Scientist: The target is a DUF305 domain-containing protein from Enterobacterales: MKHIYNLFLASLFTPLFYLPAAWAQSGGHPHTATPHAHYQDDPAFITKMDKIMVEMHQGMSEVALTGNKDIDFMIMMIPHHQGAIDMSRLILETSQDKEVQNMALSIITEQENEIAIMNQLIKEKKNAH

The starting nanobody, numbered sequentially along its chain, is: EVQLVESGGGVVQPGGSLRLSCAASGFLVSGVSMYWYRQAAGIERELIASIYLSGEIRYVDSVKGRFTISRDNSENTMYLQMNSLRAEDTGLYYCATAWIIRGRNHAVWGQGTLVTVSS

This is the structural model for those sequences.
């Protein structure tokens, strides 16, 4: 079990270990953040946010590394930026807070631009000697 | 100057249609993700439709199948086609994006266009 999933275990009996045997891998148990968080206007918000984080980490860990650390930094940063974009898109679906809306709109544009720049730089550096 | 200007609002009967326009200045609509919001009386503004930089489009459930977002790069304009309008669609409609202004990324909002659906 990845450390991220274990951070959300609220059991008083498991502060320093992985999933206990008594807690057995039943197919019905969620591996999400705080199960007590409940949002009236988006009751699945934490579950959706956790899914985005899992997808982001999968994208970062599954990239094909080239052995050039400057290229590989950008290859890993692209899925990280996509995760931030996806989180921002998620909060825009339900937020009525103008400051949060403005922040999320700004994050999306900024990180979309940075992804485009990183893709172009990766292409250029792979073609250079 | 960077701005967004909405037009096309008006008074329409339930079941009617309107087409809203969002004309952009100072940047290309093809180069950003863009959004439609609406604000009903007594409620804060809410997202209703998105067209992302990739071309992916999303709608909130209350407008799916009735509203269509699009953009026309040659006119530098985003559109919202609204069909089968209902009383609850009444509100002030805004378009939004974010763009770099004087070296900083800022949210950009239009002034809004009023849509009234009444018999």
């Amino acid at each position: 079990m990845k450390h991220i999933y274990n951070l959300f275990l609220a059991s008083l009996f498991t502060p320093l270990f992985y999933l206990p045997a008594a807690w057995a891998q039943s197919g019905g148990h969620p591996h999400t953040a705080t199960p007590h968080a409940h949002y009236q206007d988006d009751p699945a918000f934490i579950t959706k946010m956790d899914k985005i984080m899992v997808e982001m980490h999968q994208g970062m860990s599954e990239v094909a590394l080239t052995g050039n650390k400057d290229i590989d930094f950008m290859i890993m940063m692209i899925p990280h930026h996509q995760g931030a974009i996806d989180m921002s898109r998620l909060i825009l679906e339900t937020s009525q807070d103008k400051e949060v809306q403005n922040m999320a709109l700004s994050i999306i544009t900024e990180q979309e631009n940075e992804i485009a720049i990183m893709n172009q730089l990766i292409k250029e550096k792979k073609n250079a000697h | 100057e960077v701005q967004l200007v909405e037009s096309g609002g008006g008074v329409v009967q339930p079941g009617g249609s309107l087409r809203l326009s969002c004309a952009a200045s100072g940047f290309l609509v093809s180069g950003v993700s863009m959004y439609w919001y609406r604000q009903a009386a007594g409620i804060e503004r809410e997202l209703i439709a998105s067209i992302y930089l990739s071309g992916e489009i999303r709608y909130v459930d209350s407008v799916k199948g009735r509203f269509t977002i699009s953009r026309d790069n040659s006119e530098n304009t985003m559109y919202l086609q609204m069909n089968s309008l209902r009383a609850e669609d009444t509100g002030l409609y805004y378009c939004a994006t974010a763009w770099i202004i004087r070296g900083r990324n800022h949210a950009v909002w239009g002034q809004g266009t009023l849509v009234t659906v009444s018999s």

Colleague: All the structures and binding outcomes here are computed predictions, not measurements.

Scientist: Is binding preserved in the variant with asparagine 105 to proline and alanine 107 to proline?

Colleague: No, it's predicted to be reduced. In the starting binder's CDR3, Asn105 hydrogen bonds to the backbone of target Ser106, and Ala107 rests against target Asn102. With both prolines, the binder has no reliable placement on the target, and this variant can't separate their effects. The starting design remains our reference, the best so far and the one we mutate.

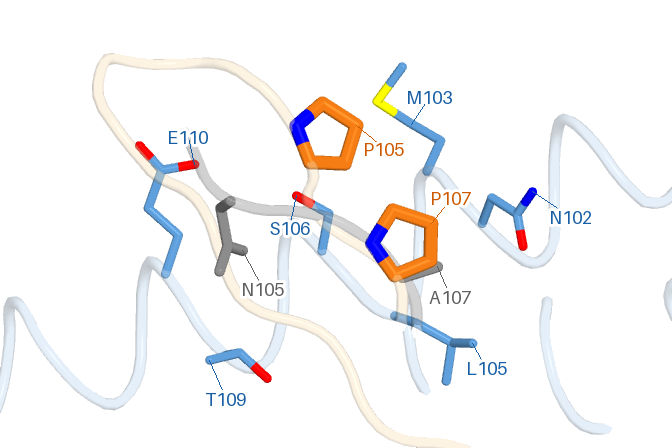
Asparagine 105 to proline and alanine 107 to proline are overlaid on the reference pose, with old side chains gray, new ones orange, and target residues, including Asn102 and Ser106, blue. Here and below, any dashes link polar atoms that lie close in one sampled model; the text follows the consensus of the predictions, so the two can differ.

Scientist: What's your best estimate for tyrosine 52 to aspartate with alanine 98 to serine: does it strengthen, weaken or preserve binding?

Colleague: Weakens, by this prediction. Binder Tyr52 in CDR2 lies against target Arg89, and Ala98 in CDR3 meets target Leu105 and Thr109. No dependable bound structure emerges for the variant. Aspartate might suit arginine by charge, but it gives up a broad aromatic surface, while serine puts a polar group beside a leucine. Either could be costly.

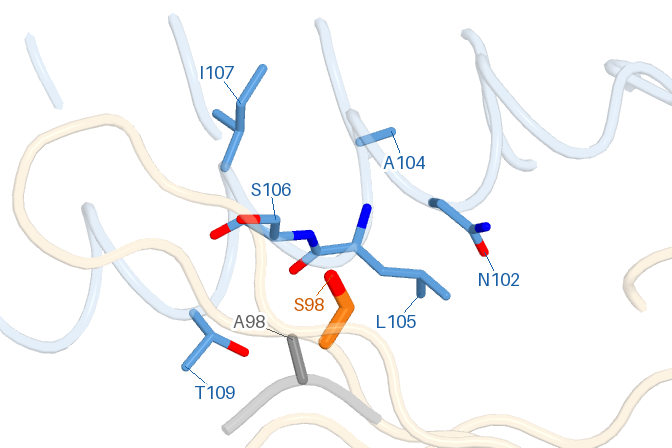
Alanine 98 to serine is overlaid on the reference pose near target Leu105 and Thr109.

Scientist: Can I order asparagine 105 to proline alone without worrying about losing binding?

Colleague: No, predicted binding drops, and the binder's position is uncertain. Proline's side chain can't reproduce the hydrogen bond to the backbone of target Ser106, which may matter in this reference.

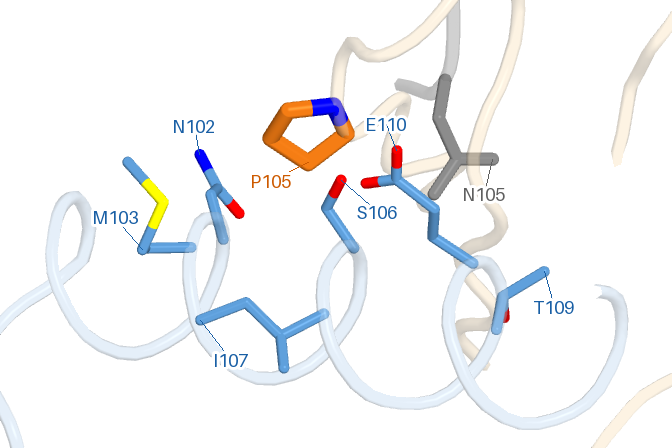
Asparagine 105 to proline is overlaid on the reference pose near target Ser106 and Glu110.

Scientist: Would asparagine 105 to proline with alanine 107 to methionine make the binder better?

Colleague: Probably not; it looks worse in the prediction. Methionine offers more surface than alanine beside target Asn102, but there is no trustworthy complex to show it being used. Since the proline alone is already unfavorable here, we learn only that methionine doesn't rescue it.

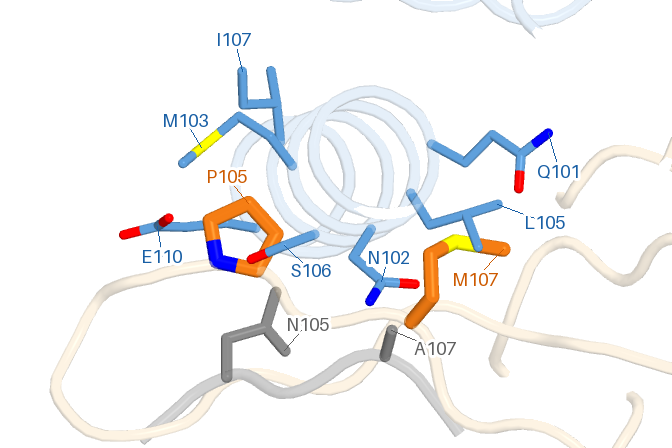
Asparagine 105 to proline and alanine 107 to methionine are overlaid on the reference pose near target Asn102 and Ser106.

Scientist: Is alanine 98 to histidine likely to strengthen binding?

Colleague: No, it's expected to weaken it. The binder's Ala98 fits a single methyl group against target Leu105 and Thr109. With histidine, no clear docking arrangement appears, perhaps because a bulky, polar ring can't be accommodated so close to the target helix.

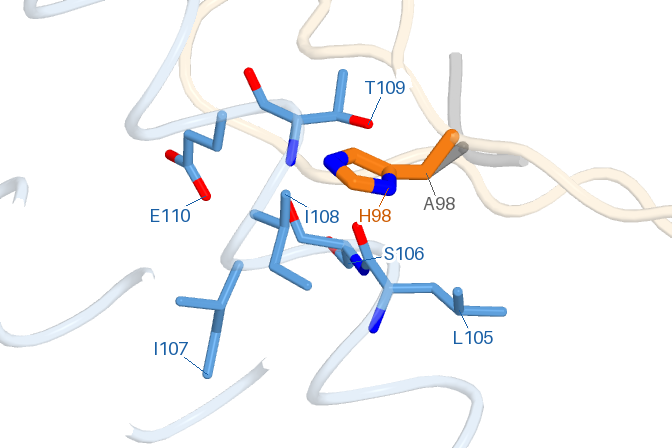
Alanine 98 to histidine is overlaid on the reference pose near target Leu105 and Thr109.

Scientist: Is binding preserved in the tryptophan 99 to valine variant?

Colleague: Preserved and improved, according to the prediction. Trp99 in CDR3 has no consistent contact with the target, and valine only grazes target Thr109. The larger change is next door, where binder Ile100 now settles against target Thr109, Glu110 and Asn113. The smaller, branched residue may let the loop bring that isoleucine onto the helix. This variant becomes the reference.

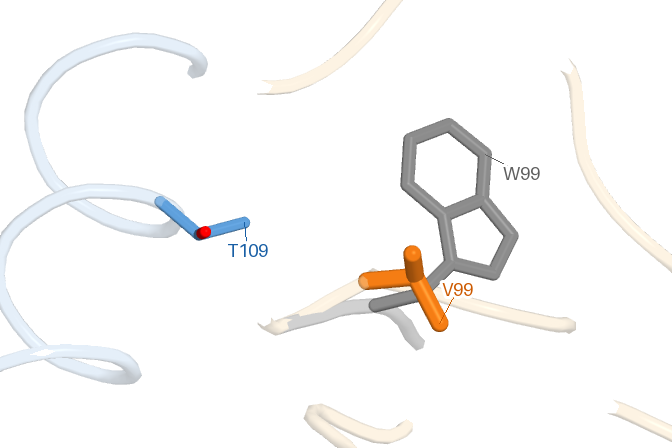
Tryptophan 99 to valine is shown with target Thr109.

Scientist: Could you estimate whether tyrosine 35 to aspartate with threonine 97 to serine strengthens, weakens or preserves binding?

Colleague: Weakens it greatly, by the computed estimate. Tyr35 in CDR1 covers target Leu92 and Leu105, whereas Thr97 in CDR3 just brushes that same Leu105. The variant can't be placed reliably. I suspect the swap of an aromatic ring for a charge against two leucines, although neither mutation is isolated.

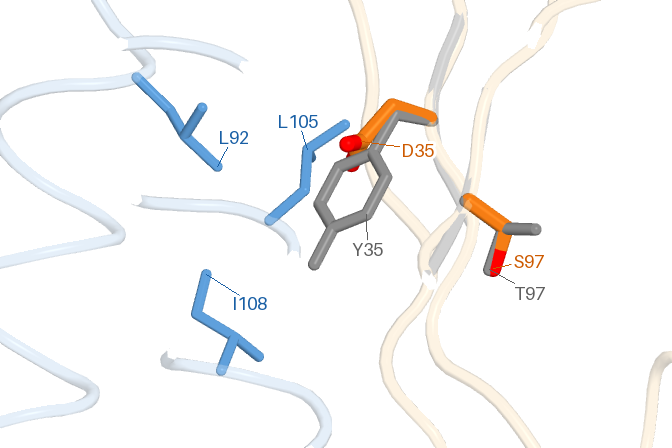
Tyrosine 35 to aspartate and threonine 97 to serine are overlaid on the reference pose near target Leu92 and Leu105.

Scientist: Can I order serine 33 to tyrosine without risking binding?

Colleague: No, binding is predicted to drop sharply. Ser33 in CDR1 hydrogen bonds to target Glu112, and with tyrosine there is no convincing complex. Tyrosine also has a hydroxyl, but carries it on a large ring that probably lacks room here.

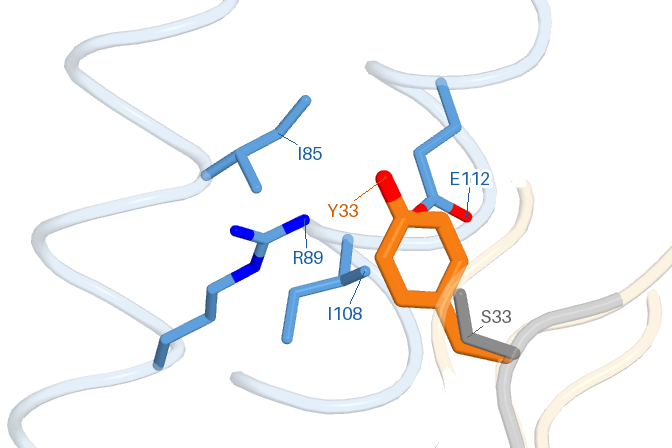
Serine 33 to tyrosine is overlaid on the reference pose near target Arg89, Ile108 and Glu112.

Scientist: Would alanine 107 to proline alone make the binder better?

Colleague: Probably not; predicted binding looks about unchanged. Proline rests against target Asn102 as alanine does. Elsewhere, binder Glu56 loses a salt bridge to target Arg89, while binder Arg58 no longer holds its positive charge near that arginine, so those effects may offset each other. The reference keeps alanine.

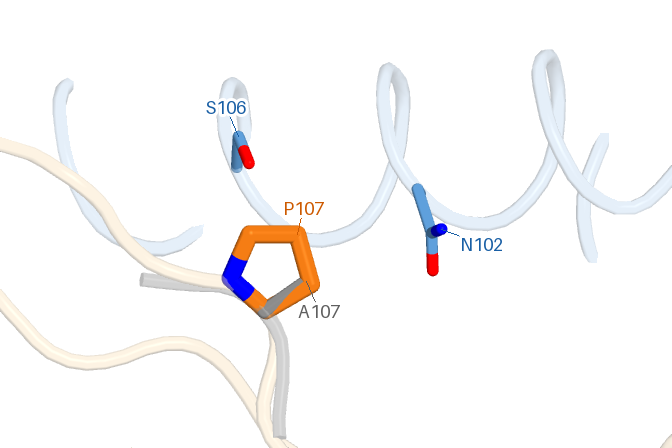
Alanine 107 to proline is shown with target Asn102 and Ser106.

Scientist: Is serine 33 to lysine likely to strengthen binding?

Colleague: No, modelled binding is far weaker. Lysine could in principle replace the hydrogen bond to target Glu112 with a salt bridge, but the binder finds no well-defined position. As with tyrosine, size seems the likely problem, even with a complementary charge.

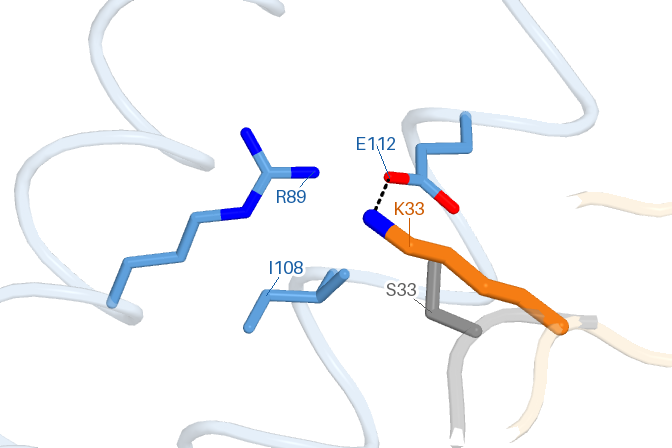
Serine 33 to lysine is shown with target Arg89, Ile108 and Glu112.

Scientist: Is binding preserved with serine 33 to lysine plus leucine 53 to arginine?

Colleague: No, it's greatly reduced in the prediction. Leu53 in CDR2 leans on target Glu112, the hydrogen-bond partner of binder Ser33. Offering that glutamate two long, positive side chains yields no reliable complex. Arginine doesn't rescue the lysine mutation, and its own effect is unknown.

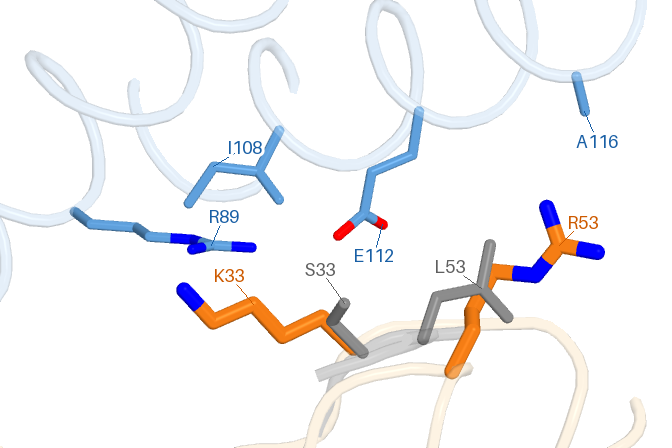
Serine 33 to lysine and leucine 53 to arginine are overlaid on the reference pose near target Arg89 and Glu112.

Scientist: What's your best estimate for asparagine 105 to proline on the current reference: stronger, weaker or preserved binding?

Colleague: Stronger, by this prediction. Here binder Asn105 touches target Ser106 and hydrogen bonds to its backbone and to target Glu110. Proline gives up those bonds but nestles against both residues, and binder Ala98 gains contact with target Thr109. Both the attraction of binder Glu56 and the repulsion of binder Arg58 toward target Arg89 disappear.

The same mutation is unfavorable with Trp99 in the binder, so its effect depends on the rest of the loop. With Val99, CDR3 may adopt a shape that proline's rigid ring supports. This variant is the new reference.

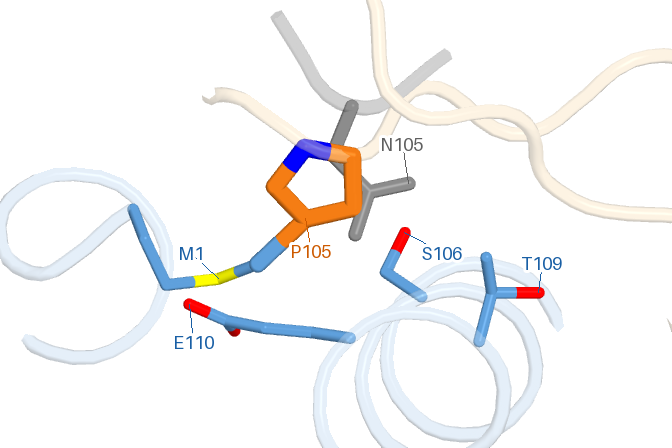
Asparagine 105 to proline is shown with target Ser106, Thr109 and Glu110.

Scientist: Can I order valine 32 to asparagine without worrying about losing binding?

Colleague: Yes, binding is expected to hold steady. Either residue at this CDR1 position only skims target Thr109, which may be why polarity matters little. Binder Glu56 regains its salt bridge to target Arg89 without a clear benefit, and the reference keeps valine.

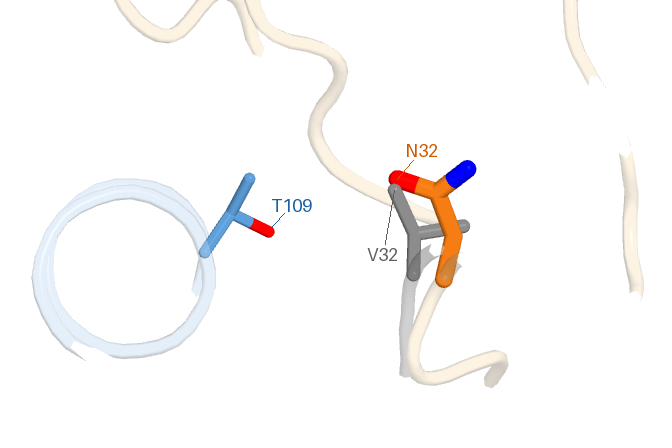
Valine 32 to asparagine is shown with target Thr109.

Scientist: Would alanine 107 to proline make the current reference better?

Colleague: Probably, yes; predicted binding improves. Proline lies against target Asn102 just as alanine does, so the contacts don't explain the gain. The mutation is neutral with binder Asn105 and favorable with Pro105, suggesting that the prolines together steady this Val99 loop. We carry it forward in the reference.

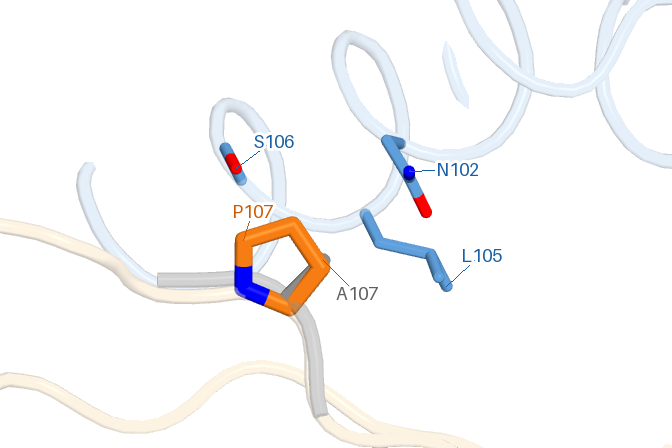
Alanine 107 to proline is shown with target Asn102, Leu105 and Ser106.

Scientist: Is serine 33 to phenylalanine likely to strengthen binding?

Colleague: No, it's predicted to weaken it severely. Phenylalanine can't make serine's hydrogen bond to target Glu112, and the variant has no credible bound arrangement. Alongside tyrosine and lysine, this points to crowding, whatever the large side chain's chemistry.

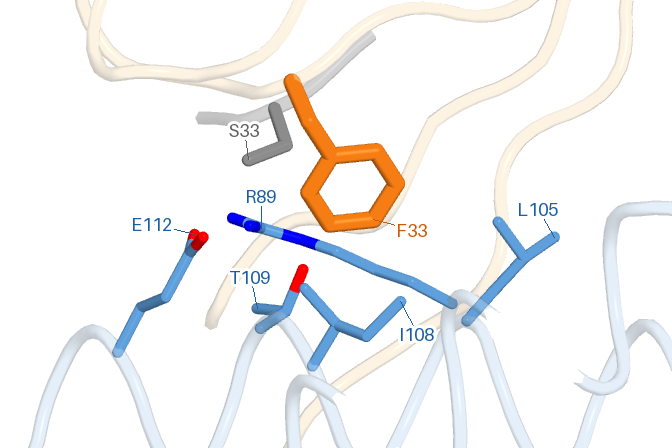
Serine 33 to phenylalanine is shown with target Arg89, Ile108 and Glu112.

Scientist: Is binding preserved in the variant with threonine 97 to methionine and valine 99 to threonine?

Colleague: No, computed binding is much reduced. These CDR3 positions lose their light contacts with target Leu105 and Thr109, respectively. Binder Tyr52 gains contact with target Ile108, and target Arg89 again has both the salt bridge from binder Glu56 and the like charge of binder Arg58 nearby. Those shifts hardly explain so large a loss. Either mutation might disturb the loop's shape.

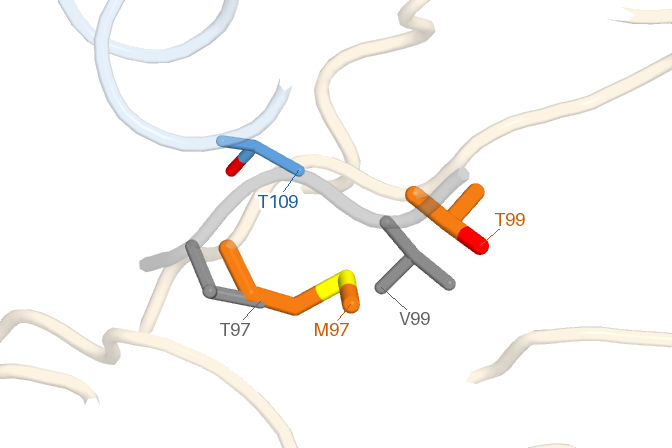
Threonine 97 to methionine and valine 99 to threonine are shown with target Thr109.

Scientist: Could you estimate whether serine 33 to glycine with serine 54 to aspartate strengthens, weakens or preserves binding?

Colleague: Strengthens, by the computed estimate, though the contacts don't show why. Glycine loses the hydrogen bond to target Glu112, position 54 in CDR2 has no lasting target contact before or after, and binder Ala98 loses its packing against target Thr109. Glycine may ease a tight fit, or aspartate may favorably alter CDR2's charge or shape, but neither can be credited alone. This variant becomes the reference.

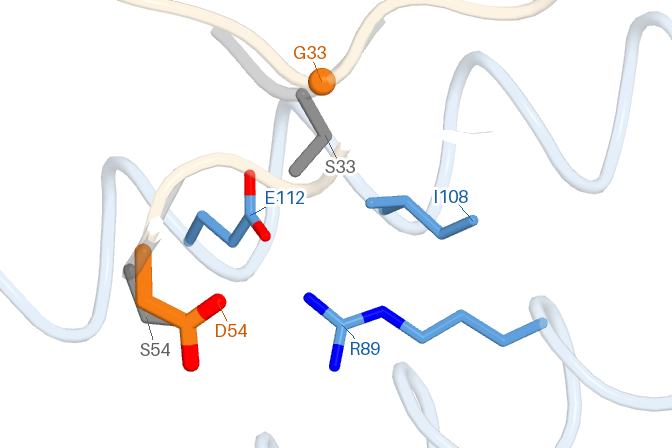
Serine 33 to glycine and serine 54 to aspartate are shown with target Arg89, Ile108 and Glu112.

Scientist: Which design is best overall?

Colleague: That one, with Gly33, Asp54, Val99, Pro105 and Pro107. It has a confidently modelled interface and is predicted to bind far better than the start. Its sequence is: EVQLVESGGGVVQPGGSLRLSCAASGFLVSGVGMYWYRQAAGIERELIASIYLDGEIRYVDSVKGRFTISRDNSENTMYLQMNSLRAEDTGLYYCATAVIIRGRPHPVWGQGTLVTVSS

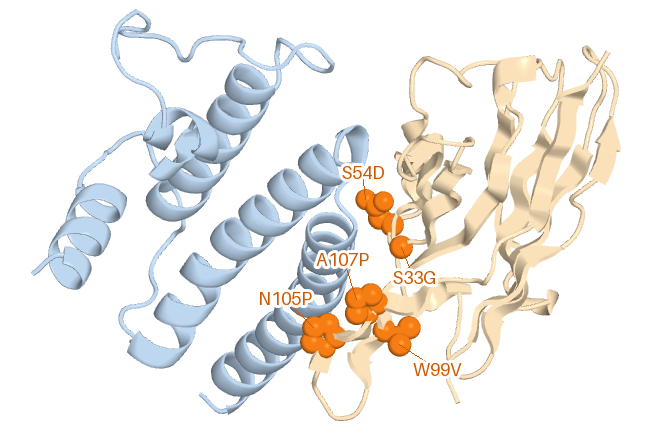
The whole final complex is shown with the target pale blue, the binder pale orange, and side chains that differ from the start as orange spheres.

Scientist: So what does this target want from a binder?

Colleague: The predictions favor largely nonpolar coverage of its helices. Binder Tyr35 covers target Leu92 and Leu105, helped by framework Leu47 and Trp109, respectively, and the tryptophan also hydrogen bonds to target Asn102. In CDR2, aromatic Tyr52 meets target Arg89 and aliphatic Leu53 meets target Glu112. Framework Tyr37 and Arg45 engage target Gln101, though no variant tests them.

In CDR3, they favor a small Ala98, which touches target Leu105 and makes a backbone hydrogen bond to target Thr109. Binder Val99 appears to help Ile100 reach target Thr109, Glu110 and Asn113. With that valine present, binder Pro105 suits target Ser106 and Glu110, and binder Pro107 then adds a gain beside target Asn102.

Binder position 33 fares best when tiny, as serine or as glycine paired with Asp54. The predictions argue against bulk at binder positions 33 and 98, even when a charge looks complementary, and against Pro105 while Trp99 remains. More tentatively, since the evidence comes from paired mutations, they discourage replacing binder Tyr35 or Tyr52 with aspartate, or combining Met97 with Thr99.